The target was a BlaI/MecI/CopY family transcriptional regulator from Bacillota.

Target sequence: MKIEELPITELTIMKIIWDADRPMQLADIYAQTKDVYNKKWQYQTVSTYIRSLVRRGFLHMKQAGRAYDYTPAISEEAYLESIMGYMADFWGKKSLLCLASNLRENEQLTDEEIREIEEILDESEQQ

Starting binder sequence: MSRRERRRRAILRFFEFMAIILSRLIESIERSGRFSRISRRIYAILSRSLNYLQNLLRIFPFR

A model of the two together, with the target as the first chain:
């Protein structure tokens, strides 16, 4: 199952929710778009992004009294891995592994980091 | 550091170096000065990919 690539605007909202590591409500999410990311979005704009993310399967919405709690339906790790999978589709897995090998030889990545990348690329190919 | 955190960091560091490669490829195309129909499509794809990665890396900074 391929995870849809998000525009940076919606991805910013997902990052807020992933970092919270707890259910969040619209008012809290909105405050962090202003306070952490310096966005000048209107409250209704953030609400529209959140509804889109629920519809597209990125968020769970659960009623909590008069408001809604939002939690991730897709993990940050799964999303980042899917982006690497899209690169592998475009460039070829072998090309990405060659890049990773060069980065290890130049001490830009550790052996452990290379192993993680190799595992992600292997998992993406099995889909 | 947990395995999840190591994996996240590895992915983000890999994206950072991919952005460097994309930037150099884009510069090479620009310096050639020859934009065939195919190279213009490749240039557009690389430019959009670089822009996406640069913005993603701003959202997901290293710690």
């Amino acid at each position: 199952m391929k995870i849809e690539e998000l525009p940076i605007t919606e991805l910013t909202i997902m990052k807020i929710i992933w970092d919270a590591d707890r259910p969040m409500q619209l008012a809290d999410i909105y405050a962090q778009t202003k306070d952490v990311y310096n966005k000048k979005w209107q409250y209704q704009t953030v609400s529209t992004y959140i509804r889109s993310l629920v519809r597209r399967g990125f968020l769970h919405m659960k009623q909590a009294g008069r408001a809604y709690d939002y939690t991730p339906a897709i993990s940050e790790e799964a999303y980042l891995e899917s982006i690497m999978g899209y690169m592998a589709d475009f460039w070829g897995k072998k090309s990405l592994l060659c890049l990773a090998s060069n980065l290890r030889e130049n001490e830009q990545l550790t052996d452990e980091e290379i192993r993680e990348i190799e595992e992600i690329l292997d998992e993406s190919e099995q889909q | 550091m947990s395995r999840r955190e190591r994996r996240r960091r590895a992915i983000l560091r890999f994206f950072e170096f991919m952005a460097i490669i994309l930037s150099r490829l884009i510069e090479s195309i620009e310096r050639s000065g020859r934009f065939s129909r195919i190279s213009r499509r490749i240039y557009a794809i690389l430019s959009r990919s670089l822009n996406y990665l640069q913005n993603l890396l701003r959202i997901f900074p290293f710690r």

All structures and effects described here were predicted by a model, and none was tested in an experiment.

The predicted grip of the Ala10 to Lys, Ile59 to Leu variant on the target tightened. Ala10 had rested against target Glu113 and Ile117, whereas the longer, positive lysine formed salt bridges with Glu119 and Glu123. Leu59 kept target Leu11 and Lys15 and exchanged Ile8 for Thr12 and Tyr37. Either charge pairing or a better hydrophobic fit could have helped. Both substitutions were carried forward, and this variant became the incumbent, the best design so far.

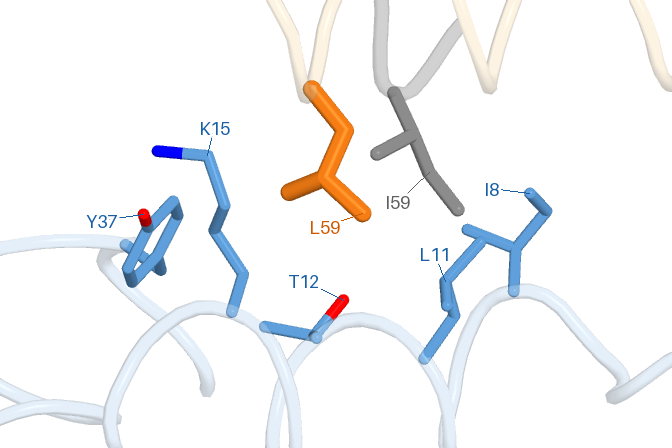
Ile59 to Leu, with the old side chain in gray, the new one in orange, and target Ile8, Leu11, Thr12, Lys15 and Tyr37 in blue. These views use one predicted model apiece and draw its polar contacts as dashes; the description keeps to bonds found in a majority of the models.

Computed affinity following Ile11 to Gln, Met18 to Phe and Leu59 to Gln turned out far lower. The variant could not be placed reliably on the target. Ile11 had packed against target Leu80, Glu81 and Met84, and Met18 against Met87, Trp91 and Leu96. Polar glutamines at two hydrophobic contacts, and a rigid ring replacing flexible methionine, were all plausible liabilities.

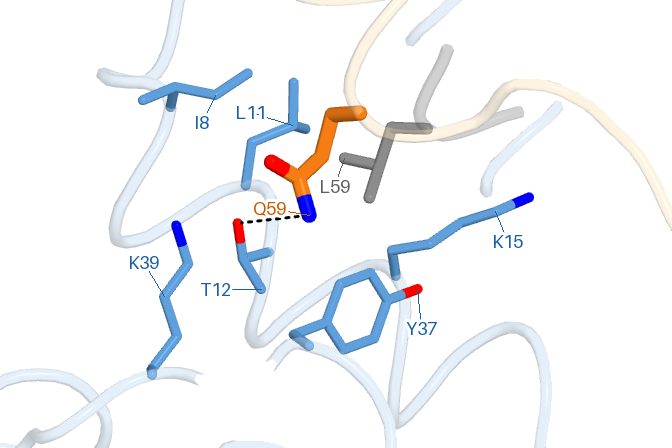
Leu59 to Gln, with target Leu11, Thr12, Lys15 and Tyr37.

Following Arg4 to Lys, Phe17 to Gly and Phe60 to Asn, predicted binding was greatly reduced. The binder shifted, although Lys4 still met target Glu77. Glycine, which also tends to destabilize helices, gave up Phe17's packing on target Leu109 and Ile117. Asn60 hydrogen-bonded to target Lys15 but lost Leu11, Trp18 and Glu76. Removing the two rings probably cost too much buried surface.

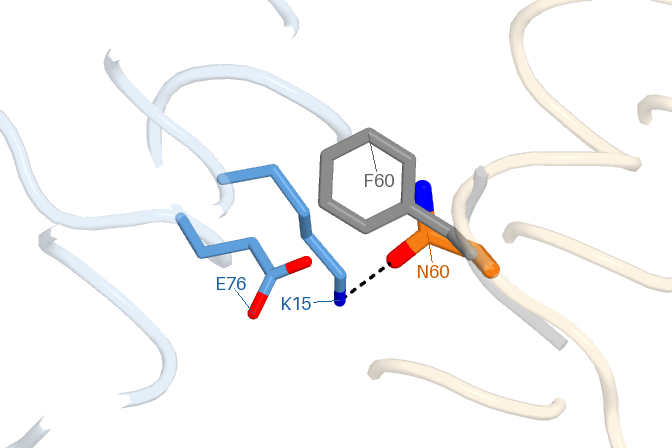
Phe60 to Asn near target Lys15 and Glu76, with the old binder laid onto the new pose.

Note on Ile21 to Val with Phe60 to Trp: the pair sharply weakened modelled affinity. Ile21 had packed on target Leu99, while the shorter valine only grazed Leu99 and Ile117. Trp60 kept the phenylalanine's partners, added target Leu80 and hydrogen-bonded to Glu76. Binder Phe15 also lost target Met87, but these modest changes did not readily explain so large a drop.

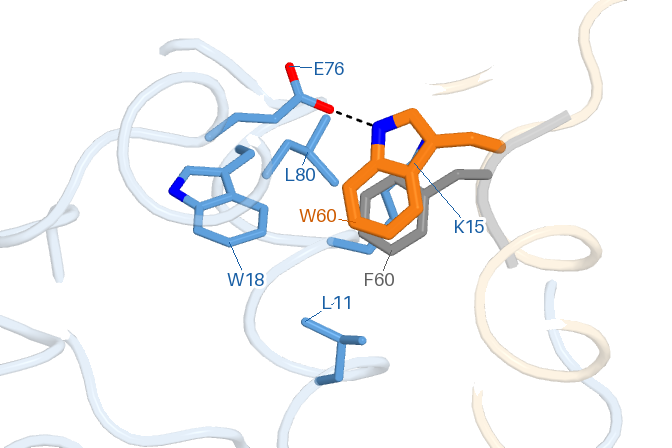
Phe60 to Trp, with target Leu11, Lys15, Trp18, Glu76 and Leu80.

The grip of the Phe14 to Trp, Tyr52 to Val, Leu59 to Tyr variant was predicted to loosen drastically. No dependable binding position emerged. Phe14 had sat among target Met84, Met87, Leu96, Ile120 and Leu121, where tryptophan may have been too large. Valine could not reproduce Tyr52's hydrogen bonds to target Tyr79 and the Leu6 backbone, and Tyr59 brought extra bulk to another hydrophobic contact.

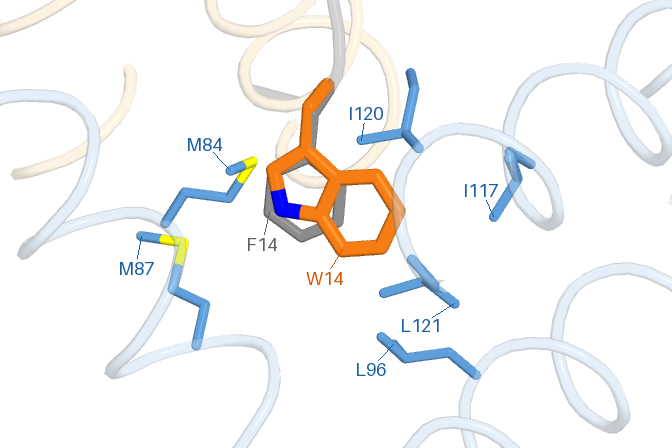
Phe14 to Trp among target Met84, Met87, Leu96 and Ile120, with the variant laid onto the earlier design's pose.

Predicted affinity after Arg4 to Glu, Phe14 to Ser and Leu22 to Val came out much lower. The modelled arrangement was again uncertain. Small, polar serine would have left Phe14's hydrophobic pocket largely empty, valine shortened the side chain that had touched target Trp91, and Glu4 put a negative charge where arginine had met target Glu77. Any of these could have contributed.

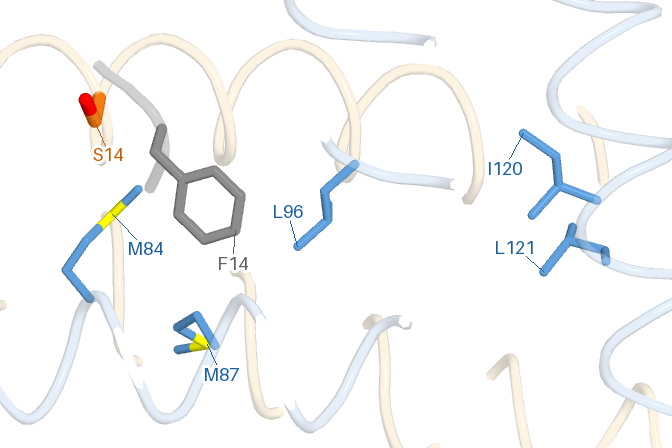
Phe14 to Ser, with target Met84, Met87, Leu96, Ile120 and Leu121.

With Arg4 to Lys, Arg8 to Lys and Met18 to Phe, computed binding fell steeply. The model found no convincing placement. The lysines preserved the charge of arginines that had packed on target Glu77 and paired with Glu76. Phe18 was the more radical change, and its ring may have fitted poorly among target Met87, Trp91 and Leu96, though it was not tested alone.

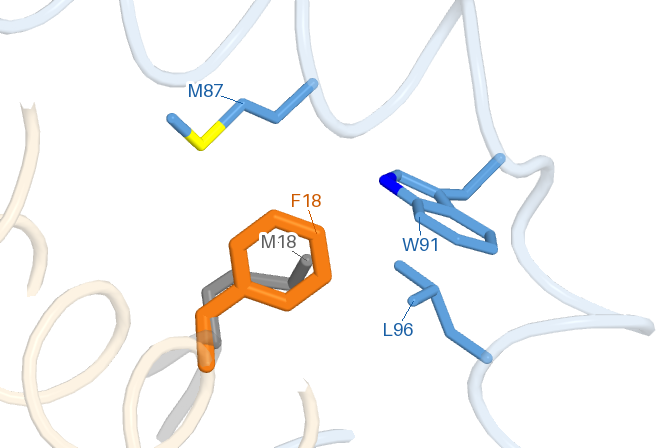
Met18 to Phe beside target Met87, Trp91 and Leu96, with the variant laid onto the earlier design's pose.

Note on Ile45 to Ala, Leu46 to Ala and Phe62 to Ile: together they improved predicted affinity. In the binder's second helix, Ile45 had made no lasting contact, whereas Ala45 packed on target Phe90 and Trp91. Ala46 retained Trp91, and position 62, in the tail, engaged the target in neither form. Smaller, helix-favoring side chains may have let this helix settle against the aromatic rings. All three substitutions entered the new incumbent.

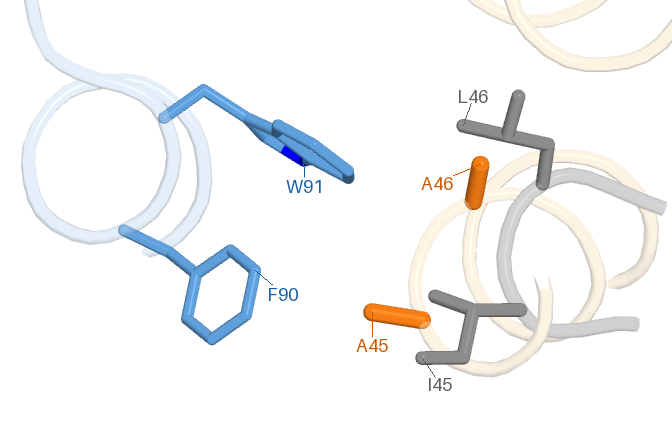
Ile45 to Ala and Leu46 to Ala, with target Phe90 and Trp91.

The modelled grip of the Met18 to Leu, Arg63 to Asn variant neither tightened nor loosened appreciably. Leucine, close to methionine in size and hydrophobicity, kept target Met87, Trp91 and Leu96. Position 63 had no stable partner before or after. Binder Ser49 gained contacts with target Met87 and Trp91, while Phe15, Ile20 and Leu25 lost some packing. The incumbent was retained.

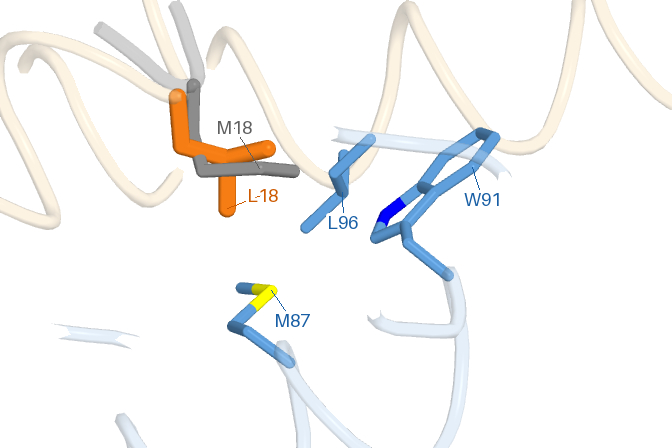
Met18 to Leu, with target Met87, Trp91 and Leu96.

Computed affinity following Arg4 to Lys, Met18 to Tyr and Phe60 to Trp proved far lower. The binder moved, and Lys4 lost target Glu77. Tyr18 kept target Leu96 and reached Leu99 but left Met87 and Trp91. Trp60 abandoned the patch around target Leu11 and Trp18 for Glu116, Ile117 and Ile120. The larger rings may have been incompatible with the earlier arrangement.

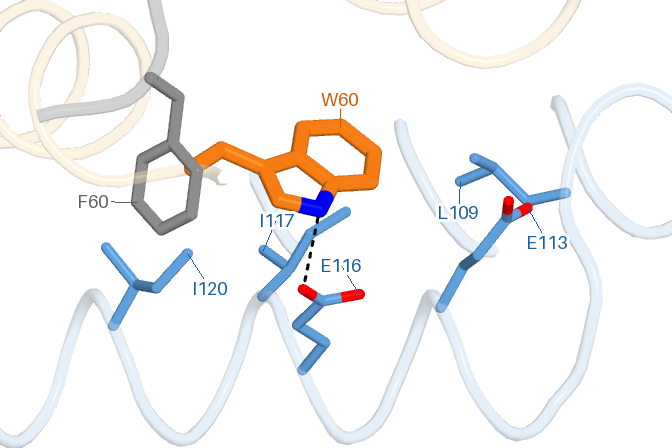
Phe60 to Trp near target Glu116, Ile117 and Ile120, with the old binder laid onto the new pose.

Following Leu25 to Ile and Phe60 to Asn, predicted binding was reduced. Position 25 traded target Trp91 for Leu99. Phe60 had covered target Leu11, Lys15, Trp18, Glu76 and Leu80, while asparagine offered only a hydrogen bond to Lys15. As in the earlier Asn60 variant, a polar contact seemed a poor replacement for broad aromatic packing.

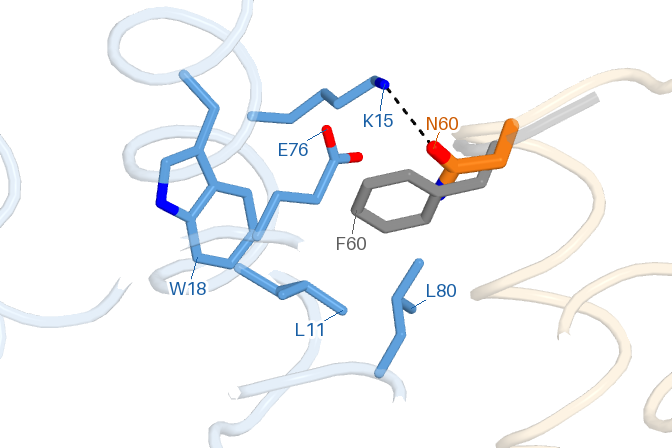
Phe60 to Asn, with target Leu11, Lys15, Trp18, Glu76 and Leu80.

Note on Ile11 to Lys, Arg13 to His and Ala45 to Ile: the combination weakened computed affinity. The binder shifted, and His13 lost the arginine's salt bridges to target Glu113 and Glu116. Lys11 kept the isoleucine's neighbors but brought a charge beside nonpolar target Leu80 and Met84, a possible cost. Ile45 touched target Phe90 and Trp91 as alanine had, so contact there did not require a small residue.

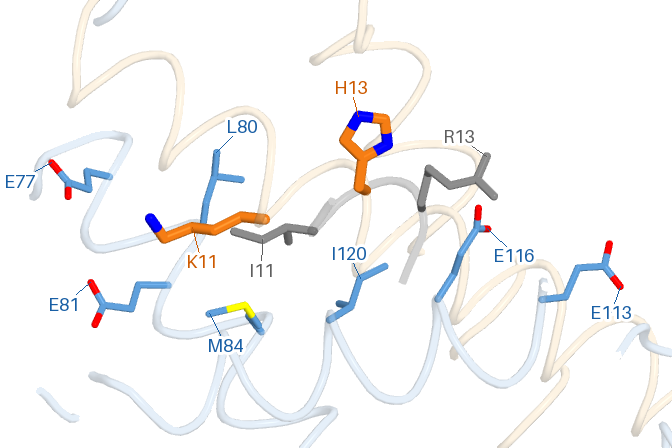
Ile11 to Lys and Arg13 to His, with target Leu80, Glu81, Met84, Glu113 and Glu116.

The predicted hold of the Ile11 to His, Arg13 to Asp, Phe17 to Tyr variant loosened. In a shifted pose, His11 kept its predecessor's packing and hydrogen-bonded to target Glu81. Asp13 lost the salt bridges and may have been repelled by target Glu113 and Glu116. Tyr17 made no persistent contact, whereas phenylalanine had lain against those glutamates, Leu109 and Ile117.

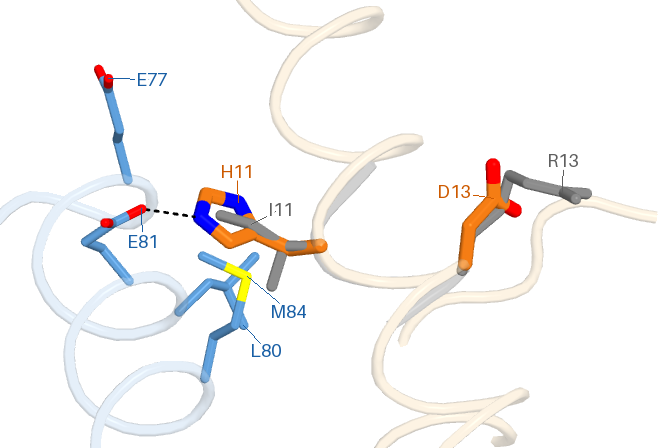
Ile11 to His and Arg13 to Asp, with target Glu77, Leu80, Glu81 and Met84 and the old binder laid onto the new pose.

Modelled affinity after Arg8 to Leu, Phe15 to Tyr and Leu25 to Lys turned out much lower. No trustworthy pose was obtained. Leucine could not form Arg8's salt bridge to target Glu76, although it removed a like charge near target Lys15. Tyr15 added a hydroxyl where phenylalanine had nestled among target Leu80, Ile83, Met84 and Met87, and Lys25 put a charge at a contact with Trp91. Polar groups probably suited those nonpolar surfaces poorly.

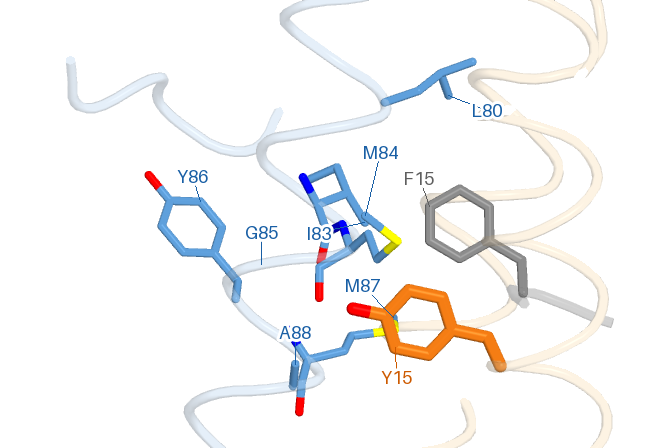
Phe15 to Tyr among target Leu80, Ile83, Met84 and Met87, with the variant laid onto the earlier design's pose.

Following Lys10 to Glu, Ile11 to Ala and Arg13 to Gln, predicted binding was essentially unaltered. Lys10, by then packing on target Ile120, gave way to a glutamate that only brushed Met84. Ala11 kept target Leu80 and Met84, and Gln13 lost the salt bridges. The binder shifted, with Arg37 pairing with target Glu118 and Phe14 exchanging Ile120 and Leu121 for Met87 and Ala88. These gains may have compensated, and the positive charges at 10 and 13 appeared dispensable in this combination. The incumbent stayed.

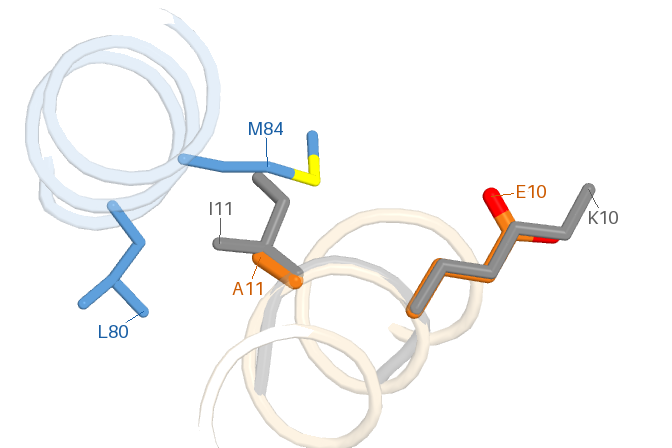
Ile11 to Ala and Lys10 to Glu, with target Leu80 and Met84 and the old binder laid onto the new pose.

Note on Ile42 to Thr with Arg63 to Asn: these left computed affinity about as it was. Threonine, branched like isoleucine, still packed on target Trp91, and position 63 remained unengaged. Neither substitution was kept.

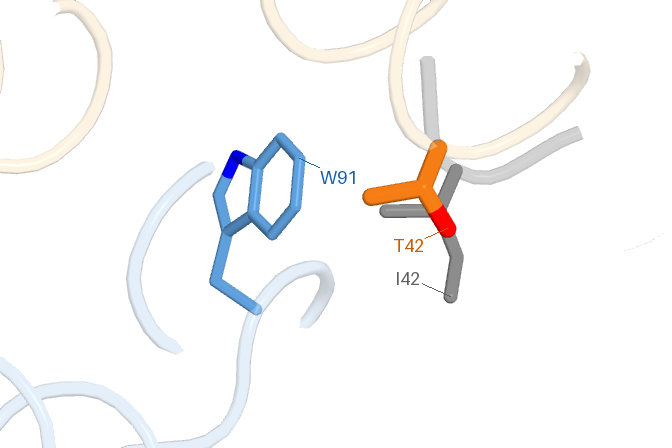
Ile42 to Thr, with target Trp91.

The best design overall carried Ala10 to Lys, Ile45 to Ala, Leu46 to Ala, Ile59 to Leu and Phe62 to Ile. It was predicted to bind better than the starting design, with a confidently modelled interface.

Final sequence: MSRRERRRRKILRFFEFMAIILSRLIESIERSGRFSRISRRIYAAASRSLNYLQNLLRLFPIR

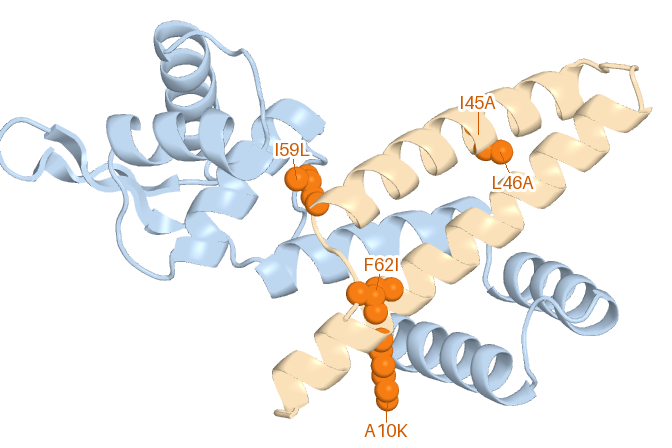
The final complex, with the target in pale blue, the binder in pale orange and side chains that differ from the start as orange spheres.

Because substitutions came in groups, preferences at single positions remained inferences. The predictions favored a hydrophobic first helix, with binder Phe14 against target Met84, Leu96, Ile120 and Leu121, Phe15 against Leu80, Ile83 and Met87, and Phe17 against Leu109 and Ile117. Binder position 18 suited methionine or leucine, position 11 isoleucine or alanine, and Ile21, Leu22 and Leu25 extended the nonpolar face.

Further along the binder, the favored arrangement had alanines at 45 and 46 by target Trp91, Tyr52 hydrogen-bonding to target Tyr79 and the Leu6 backbone, and Leu59 and Phe60 covering the patch around target Leu11. Binder Arg7, Arg8 and Arg13 complemented flanking target glutamates, although Arg13 could be replaced in one combination, and positions 42 and 63 tolerated polar residues.

The changes to avoid, judging by the predictions, were aromatic rings at binder position 18, a much larger or smaller residue at 14, glycine or tyrosine at 17, asparagine or tryptophan at 60, and polar or charged groups at 11, 15, 25 and 59. Every variant that replaced Arg4 also fared much worse, though always alongside other suspect substitutions.